A minibinder against a putative CheW protein

The target is a putative CheW protein from Bacillota, or one domain of it: MKNSEFDKEVVFDTEDGMKDKYLVFKIENQFYAIEIRYVTEIIGIQPITEIPHQQPYVKGVINLRGKIIPVIDVRIRMGKEFRKYDDRTCIIVVNVNDVDVGLIVDYVSEVLIIKEEALSTPPDISEADDENKFVRYVGNLTDRLILILDCEKLVLPDKVIKLN

The starting binder has 80 residues: PDKKELAKIIARQHKRLFKLLDVNVDDTTLKVEPIYSEKTKQHYQRVEMYSKSRNMILYFVYMKSDEGKDLAAFLGLEVL

Structure prediction before any mutation:
Amino acid sequence: MKNSEFDKEVVFDTEDGMKDKYLVFKIENQFYAIEIRYVTEIIGIQPITEIPHQQPYVKGVINLRGKIIPVIDVRIRMGKEFRKYDDRTCIIVVNVNDVDVGLIVDYVSEVLIIKEEALSTPPDISEADDENKFVRYVGNLTDRLILILDCEKLVLPDKVIKLN
Amino acid sequence: PDKKELAKIIARQHKRLFKLLDVNVDDTTLKVEPIYSEKTKQHYQRVEMYSKSRNMILYFVYMKSDEGKDLAAFLGLEVL
């Protein structure tokens, strides 16, 4: 009950209530996060309809309560190897610029408040592009590092952002 | 719907995306490929939307829901 009510309570709070809140998830041994304001829901892995002629990280689409939602594998999006999905695998459904996307991650950890003072920006020089191109901030918490991802870059190809 | 109408449906459902990409739907042409999924027992249309002004292809999937609603999802793009 609390997991479903937790999601609804977060969504039904004021927009200020989502400030500084991040959904923390894991890929391999690294913690990542996205701003919770993008998140519409979190579901378990489910059957995916493969769609031909797409980038390897676009795994296909799912039907979620009468909506079709494309799903991307965040491991593959970040240049990592595919890992077979299991019972811990989650789909984080986000909305970015009218684009609904499911983000497949190894598992979802928690929601944290990460204040702006705990955030630092990685260099935006070209030397860092290949290694951390999706990382918008680095969150330095008491005893762990959290890489905060840019949802827009995850969902849209790199070349889209720099078309002009 | 015909290709012209389909393009407008897709653009209406993705207004912020089209603004971000600076794509004018009126300057696009569509290729549509039917797809049947054995896993879900559902029919989809794979849509390639070529933007002449931006020289790029946008990929969508489209279907009509059981209630008759138009459903479209953005899959990605390719810059030519």
């Amino acid at each position: 009950m609390k997991n479903s009510e937790f999601d609804k309570e977060v969504v039904f709070d004021t927009e200020d209530g989502m400030k500084d809140k991040y959904l923390v998830f894991k890929i391999e041994n690294q913690f990542y996060a996205i701003e919770i304001r993008y998140v519409t829901e979190i579901i378990g892995i489910q059957p995916i309809t493969e769609i031909p002629h797409q980038q390897p990280y676009v795994k296909g689409v799912i039907n979620l309560r009468g909506k079709i939602i494309p799903v991307i594998d965040v491991r593959i999006r970040m240049g990592k190897e595919f890992r077979k999905y299991d019972d811990r695998t989650c789909i984080i459904v986000v909305n970015v610029n009218d684009v609904d996307v499911g983000l497949i991650v190894d598992y979802v950890s928690e929601v944290l408040i990460i204040k702006e003072e705990a955030l630092s920006t990685p260099p935006d020089i070209s030397e860092a592009d290949d290694e951390n191109k999706f990382v918008r901030y680095v969150g330095n918490l008491t005893d762990r590092l959290i890489l905060i991802l840019d949802c827009e870059k995850l969902v849209l190809p790199d070349k889209v952002i720099k078309l002009n | 719907p015909d290709k012209k109408e389909l393009a407008k449906i897709i653009a209406r459902q993705h207004k912020r995306l089209f603004k971000l990409l600076d794509v004018n739907v009126d300057d696009t042409t569509l290729k549509v490929e039917p797809i049947y999924s054995e896993k879900t027992k559902q029919h989809y249309q794979r849509v390639e939307m070529y933007s002449k002004s931006r020289n790029m292809i946008l990929y969508f999937v489209y279907m009509k829901s059981d209630e008759g609603k138009d459903l479209a999802a953005f899959l990605g793009l390719e810059v030519l």

The site includes a target loop carrying T49, I51, P52 and H53, a nonpolar strand patch at I68 and P70, the stretch from N97 to V99, and the C-terminal tail. The binder meets it with a sheet and a helix. Each design alters the best so far, the incumbent. All structures and binding calls here come from prediction, not measurement.

The first design is I35->F/Y44->F/R46->Y/F74->L. In the binder's sheet, I35, Y44 and R46 rest on the target loop, with R46 hydrogen bonding to the backbone of target P52 and H53, while F74 meets target V99 and L156. Given these changes, the model expects greatly diminished binding. No reliable pose emerges, and no single change can be blamed.

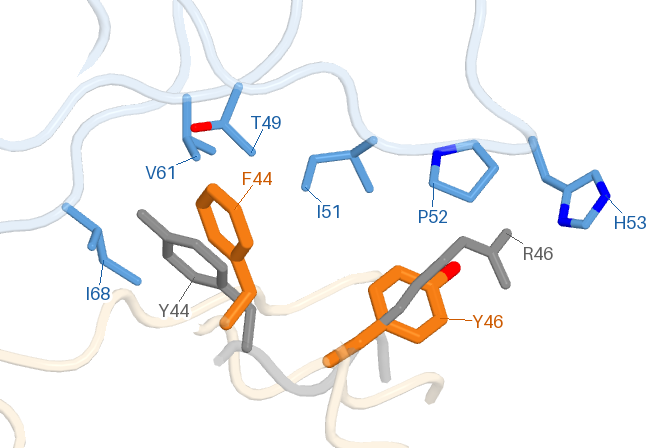
R46->Y and Y44->F are overlaid on the incumbent's pose near target T49, I51, P52 and H53, with old side chains gray, new ones orange and target residues blue. Each close-up shows one of several predicted models, with close polar atoms joined by dashes; a bond that most other predictions lack is treated as absent in the text.

Next is I35->E/L71->I. Binder I35, on strand 1, touches target I51 and P52, and L71, on strand 4, touches target I68. When it comes to this pair, predicted binding gets worse. The pose is uncertain; a carboxylate beside nonpolar residues or altered branching against I68 could be responsible.

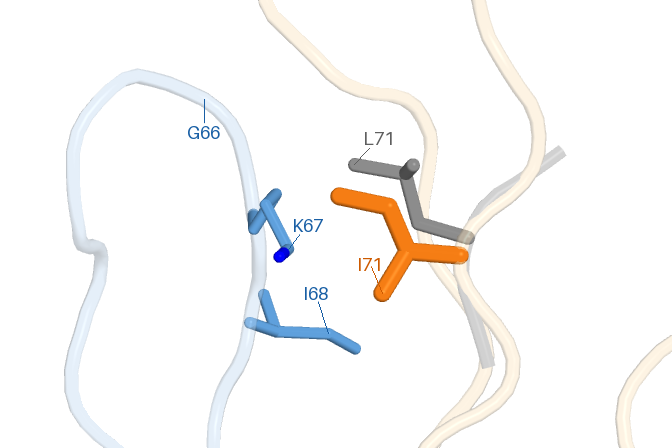
L71->I is overlaid on the incumbent's pose near target G66, K67 and I68.

In L17->F/L21->E/E33->Q/A72->E, the binder's helix 2 residues L17 and L21 start against target V99 and V160, while its E33 and A72 graze target H53 and I68. The mutant is expected to bind far less avidly than the incumbent. It has no dependable pose, perhaps partly because glutamates replace side chains facing nonpolar surface.

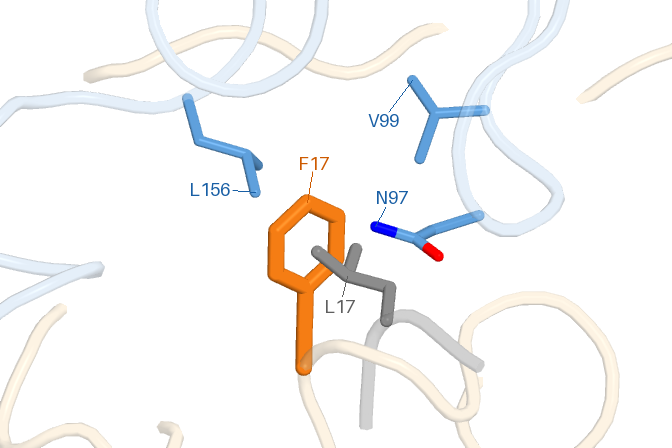
L17->F is overlaid on the incumbent's pose near target N97, V99 and L156.

R16->K changes a helix 2 arginine that lies against target N97 and D98, with a backbone hydrogen bond to D98. The computed outcome leaves the complex about as stable as before, and the incumbent stays. Lysine keeps both neighbors and forms a salt bridge with D98, suggesting that either cation suits this acidic spot.

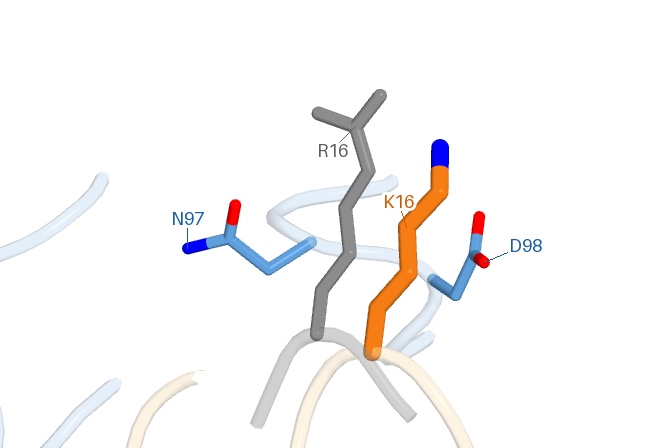
R16->K is shown beside target N97 and D98.

L17->V/L77->F replaces binder leucines that touch target V99 and P157, respectively. The predicted effect on binding is roughly null, and neither change is kept. Valine only brushes V99, while phenylalanine still meets P157. Gains and losses elsewhere may cancel: binder T40 gains a hydrogen bond to target T49, and binder R46 loses its bond to target H53.

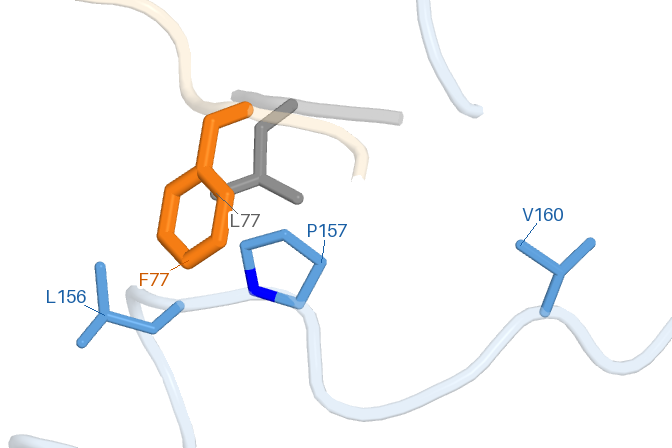
L77->F is shown with target L156, P157 and V160.

I35->Y/Y44->F/R46->Y/F74->L revisits the three binder residues on the target loop and the phenylalanine on target V99 and L156. The computed call is that binding is sharply down. No credible pose is found, so tyrosine at position 35 rescues this combination no more than phenylalanine does.

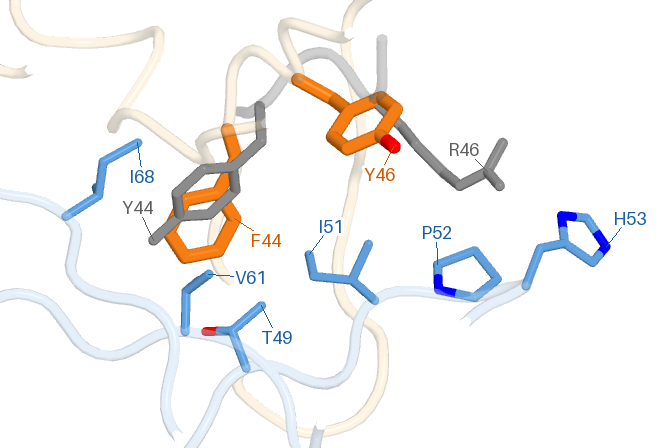
R46->Y and Y44->F are overlaid on the incumbent's pose near target T49, I51, P52 and H53.

R46->Y/F74->L alters only the arginine bonded to the target loop's backbone and the ring against target V99 and L156. Given this pair, the model expects much weaker binding. The pose is again unresolved, so the loss does not require changes at binder positions 35 and 44.

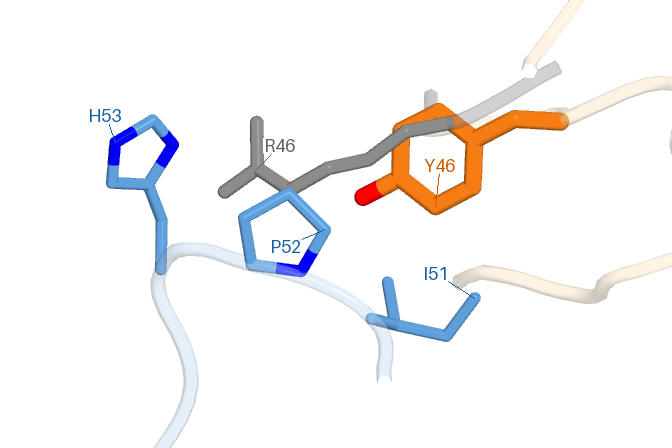
R46->Y is overlaid on the incumbent's pose near target I51, P52 and H53.

R46->Y/V61->S replaces the same arginine along with a strand 3 valine that lightly touches the target's own V61 and I68. For this pairing, predicted binding gets far worse. No trustworthy pose remains. The arginine's bonds may be missed, or serine may be too small and polar for the valine's place.

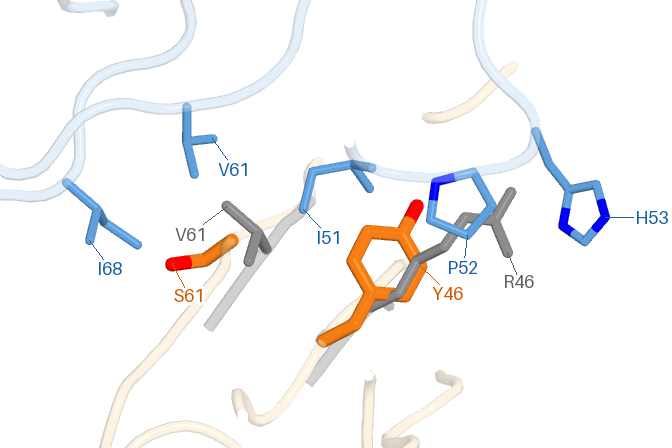
Binder changes R46->Y and V61->S are overlaid on the incumbent's pose near target P52, H53, V61 and I68.

R46->Y/M63->Q couples that arginine change with one on strand 3, where methionine rests on target I68. This mutant is expected to bind more avidly, and it becomes the incumbent. Y46 lies along target I51, P52 and H53 and hydrogen bonds to target Q54. Binder Q63 scarcely reaches target I68, but binder Y44 now does. Neither change is isolated, but tyrosine can evidently fit, which casts suspicion on its earlier partners F74->L and V61->S.

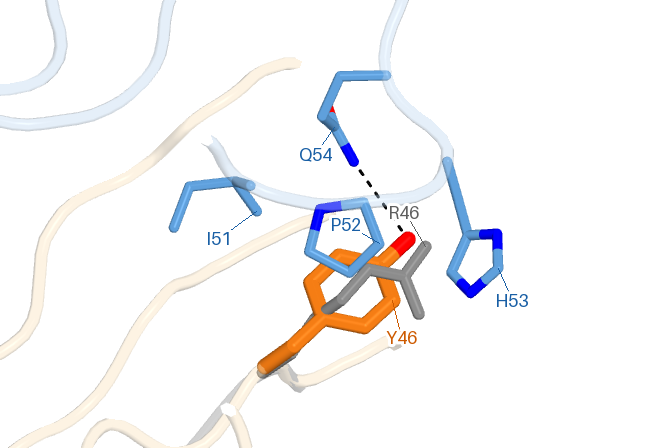
R46->Y is shown with target I51, P52, H53 and Q54.

On this background comes K15->P/I35->R. Binder K15, in helix 2, has no steady target contact, and I35 touches target P52. The modelled outcome is a destabilized complex. Proline grazes target D98, arginine grazes target P52 and H53, and binder E33 and S37 lose hydrogen bonds to target H53 and T49. Proline, lacking an amide hydrogen, may disturb the helix.

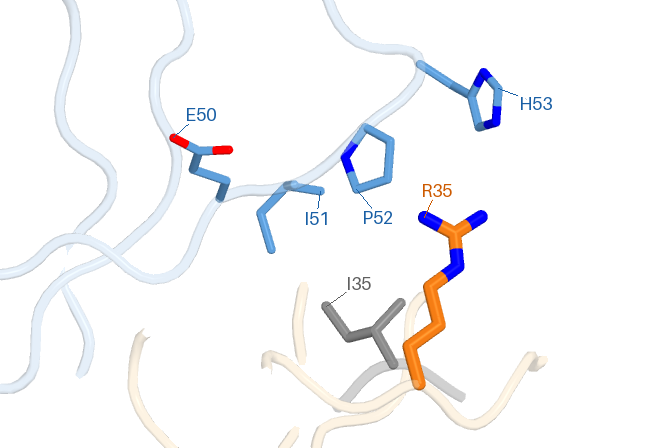
I35->R is shown with target E50, I51, P52 and H53.

In Q13->R/S37->K/E48->Y/L75->E, binder Q13 and E48 begin at the fringes of target D98 and H53. Binder S37 hydrogen bonds to target T49, and L75 sits against target I51 and Q54. The predicted effect is strongly unfavorable. With no reliable pose the cause is open, though burying a charge in the leucine's place would plausibly be costly.

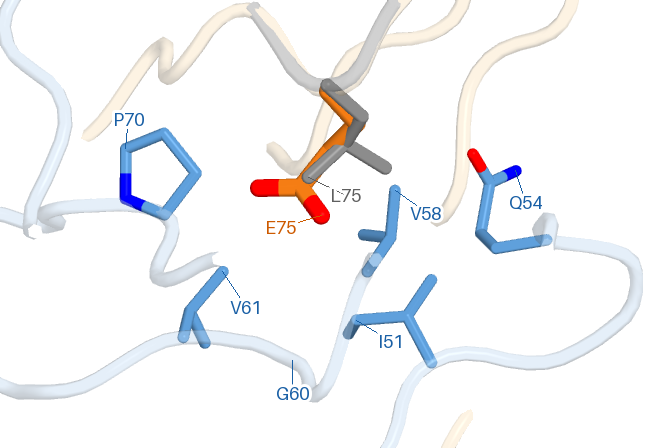
L75->E is overlaid on the incumbent's pose near target I51, Q54, V58 and P70.

I35->R alone replaces the isoleucine on target P52. The computed call is that binding is essentially flat, and the change is not kept. Arginine only skims P52. Binder E33 and S37 again lose their hydrogen bonds, so the earlier setback with K15->P probably owes more to the proline.

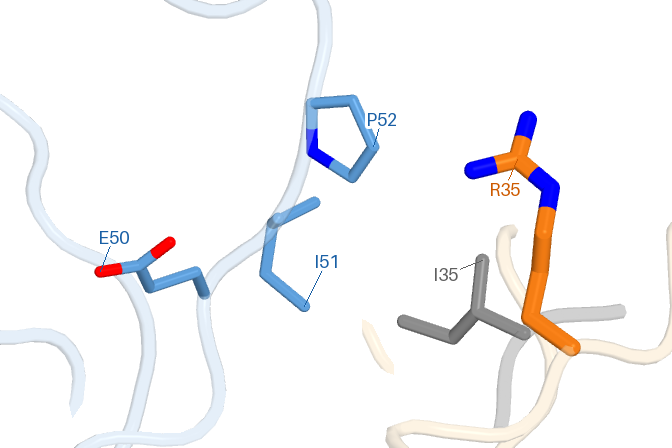
I35->R is shown with target E50, I51 and P52.

I35->R/A73->G replaces that isoleucine and removes a strand 4 methyl group resting on target I68 and P70. Given both changes, the model expects diminished binding. The pose is uncertain. Since arginine alone is neutral, glycine seems costly in this setting, perhaps through lost packing or a looser strand.

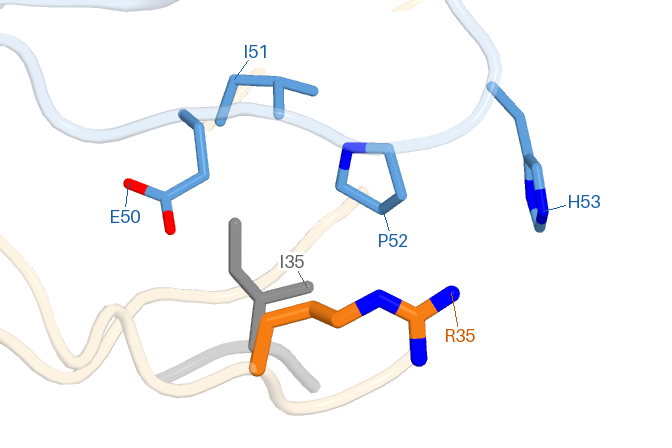
I35->R appears beside target E50, I51, P52 and H53.

I35->R/Q63->M/A73->G/G76->M repeats that pair and also changes binder Q63, which grazes target I68, and G76, which has no steady contact. With this set, predicted binding gets better, and all four changes pass into the incumbent. The pose shifts. R35 lies on target P52 and hydrogen bonds to H53, M63 regains target I68, M76 reaches target P157, and G73 only brushes I68. Binder T40 and Y44 add contacts with the target loop, while binder L17 leaves target V99. One or both methionines may make up for the glycine by supplying flexible nonpolar surface.

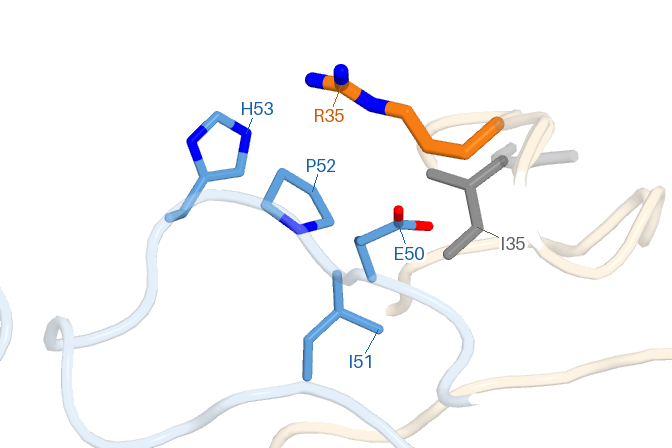
I35->R is drawn with target E50, I51, P52 and H53.

L77->Y changes a strand 4 leucine that now has no steady target contact. The mutant is predicted to bind more avidly than the incumbent, and replaces it. Tyrosine settles against target L163. The gain belongs to this one change, probably because the longer side chain reaches a part of the tail that leucine cannot.

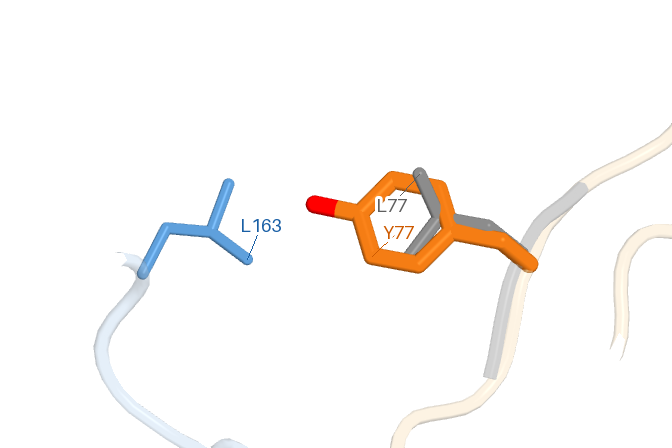
L77->Y is shown beside target L163.

L75->Y makes the same substitution at a strand 4 leucine that touches target I51. The modelled outcome is a severely destabilized complex. Tyrosine contacts target I51, Q54 and P70, so the contacts alone do not explain the loss. The space may be too tight for the ring or too nonpolar for its hydroxyl.

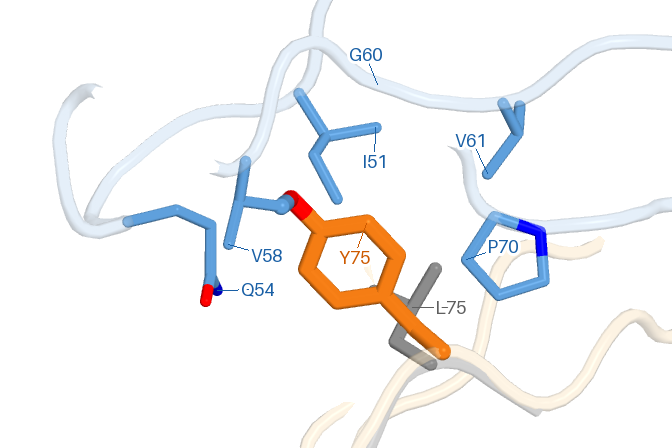
L75->Y is shown with target I51, Q54, V58 and P70.

In R35->N/S37->Y/Y46->I/F74->K, binder R35, S37 and Y46 start with hydrogen bonds to target H53, E50 and Q54, respectively, and F74 covers target V99. The predicted effect is heavily unfavorable. No convincing pose appears; disrupted loop bonds and a charge facing valine may both contribute.

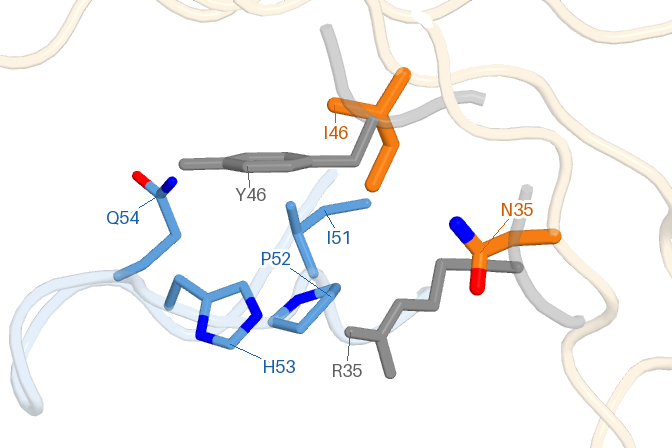
Y46->I and R35->N are overlaid on the incumbent's pose near target I51, P52, H53 and Q54.

E33->K/A72->E/F74->R/L75->H alters a binder glutamate bonded to target H53, an alanine without steady contact, and the residues covering target V99 and I51. The computed call is that binding is far down. The binder cannot be placed reliably, plausibly because strand 4 now offers polar and charged groups to nonpolar surface.

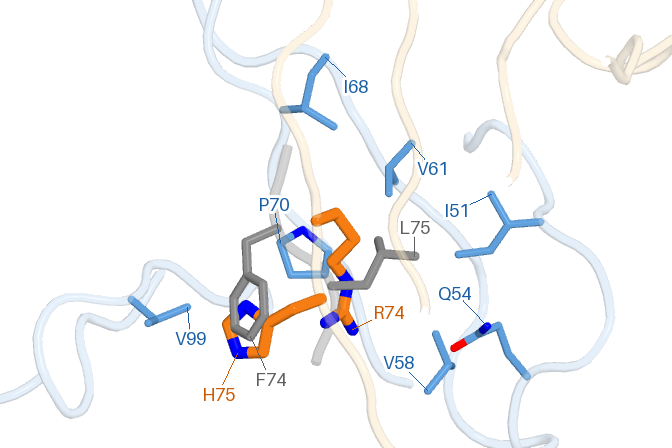
F74->R and L75->H are overlaid on the incumbent's pose near target I51, P70 and V99.

The best design overall carries I35->R/R46->Y/A73->G/G76->M/L77->Y. It has a confidently modelled interface and is predicted to bind far better than the start.

Its sequence is: PDKKELAKIIARQHKRLFKLLDVNVDDTTLKVEPRYSEKTKQHYQYVEMYSKSRNMILYFVYMKSDEGKDLAGFLMYEVL

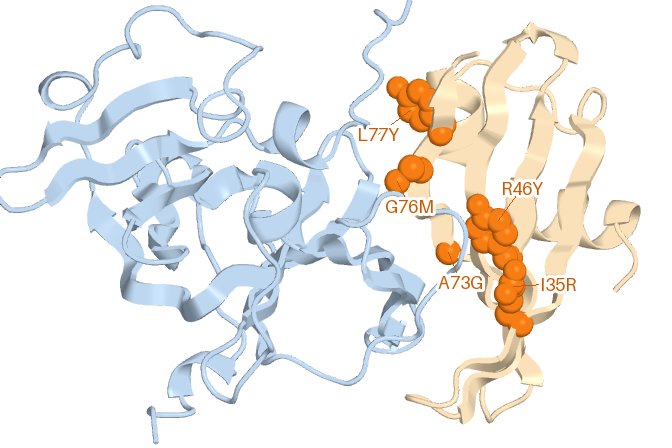
The final complex is shown with the target pale blue, the binder pale orange and side chains that differ from the start as orange spheres.

Along the target loop from P47 to Q54, the predictions favor side chains that combine packing with hydrogen bonding. Binder T40 bonds to target T49, binder S37 and Y44 to target E50, binder E33 and R35 to target H53, and binder Y46 to target Q54. Context matters, since Y46 and R35 appear in improved designs only with particular partners. Opposite target D98, either arginine or lysine serves at binder position 16.

Elsewhere the predictions favor nonpolar contact: binder V61 against target V61, M63 and L71 against target I68, F74 on target V99, and a leucine at 75 on target I51. Glutamine is tolerated at binder position 63, and tyrosine at 77 helps, apparently by reaching target L163. The predictions argue most directly against tyrosine at binder position 75. With less certainty, because the changes come in groups, they also disfavor polar or charged residues at 74 and 75, smaller ones at 61 and 74, proline in helix 2, and glycine at 73 without the accompanying methionines.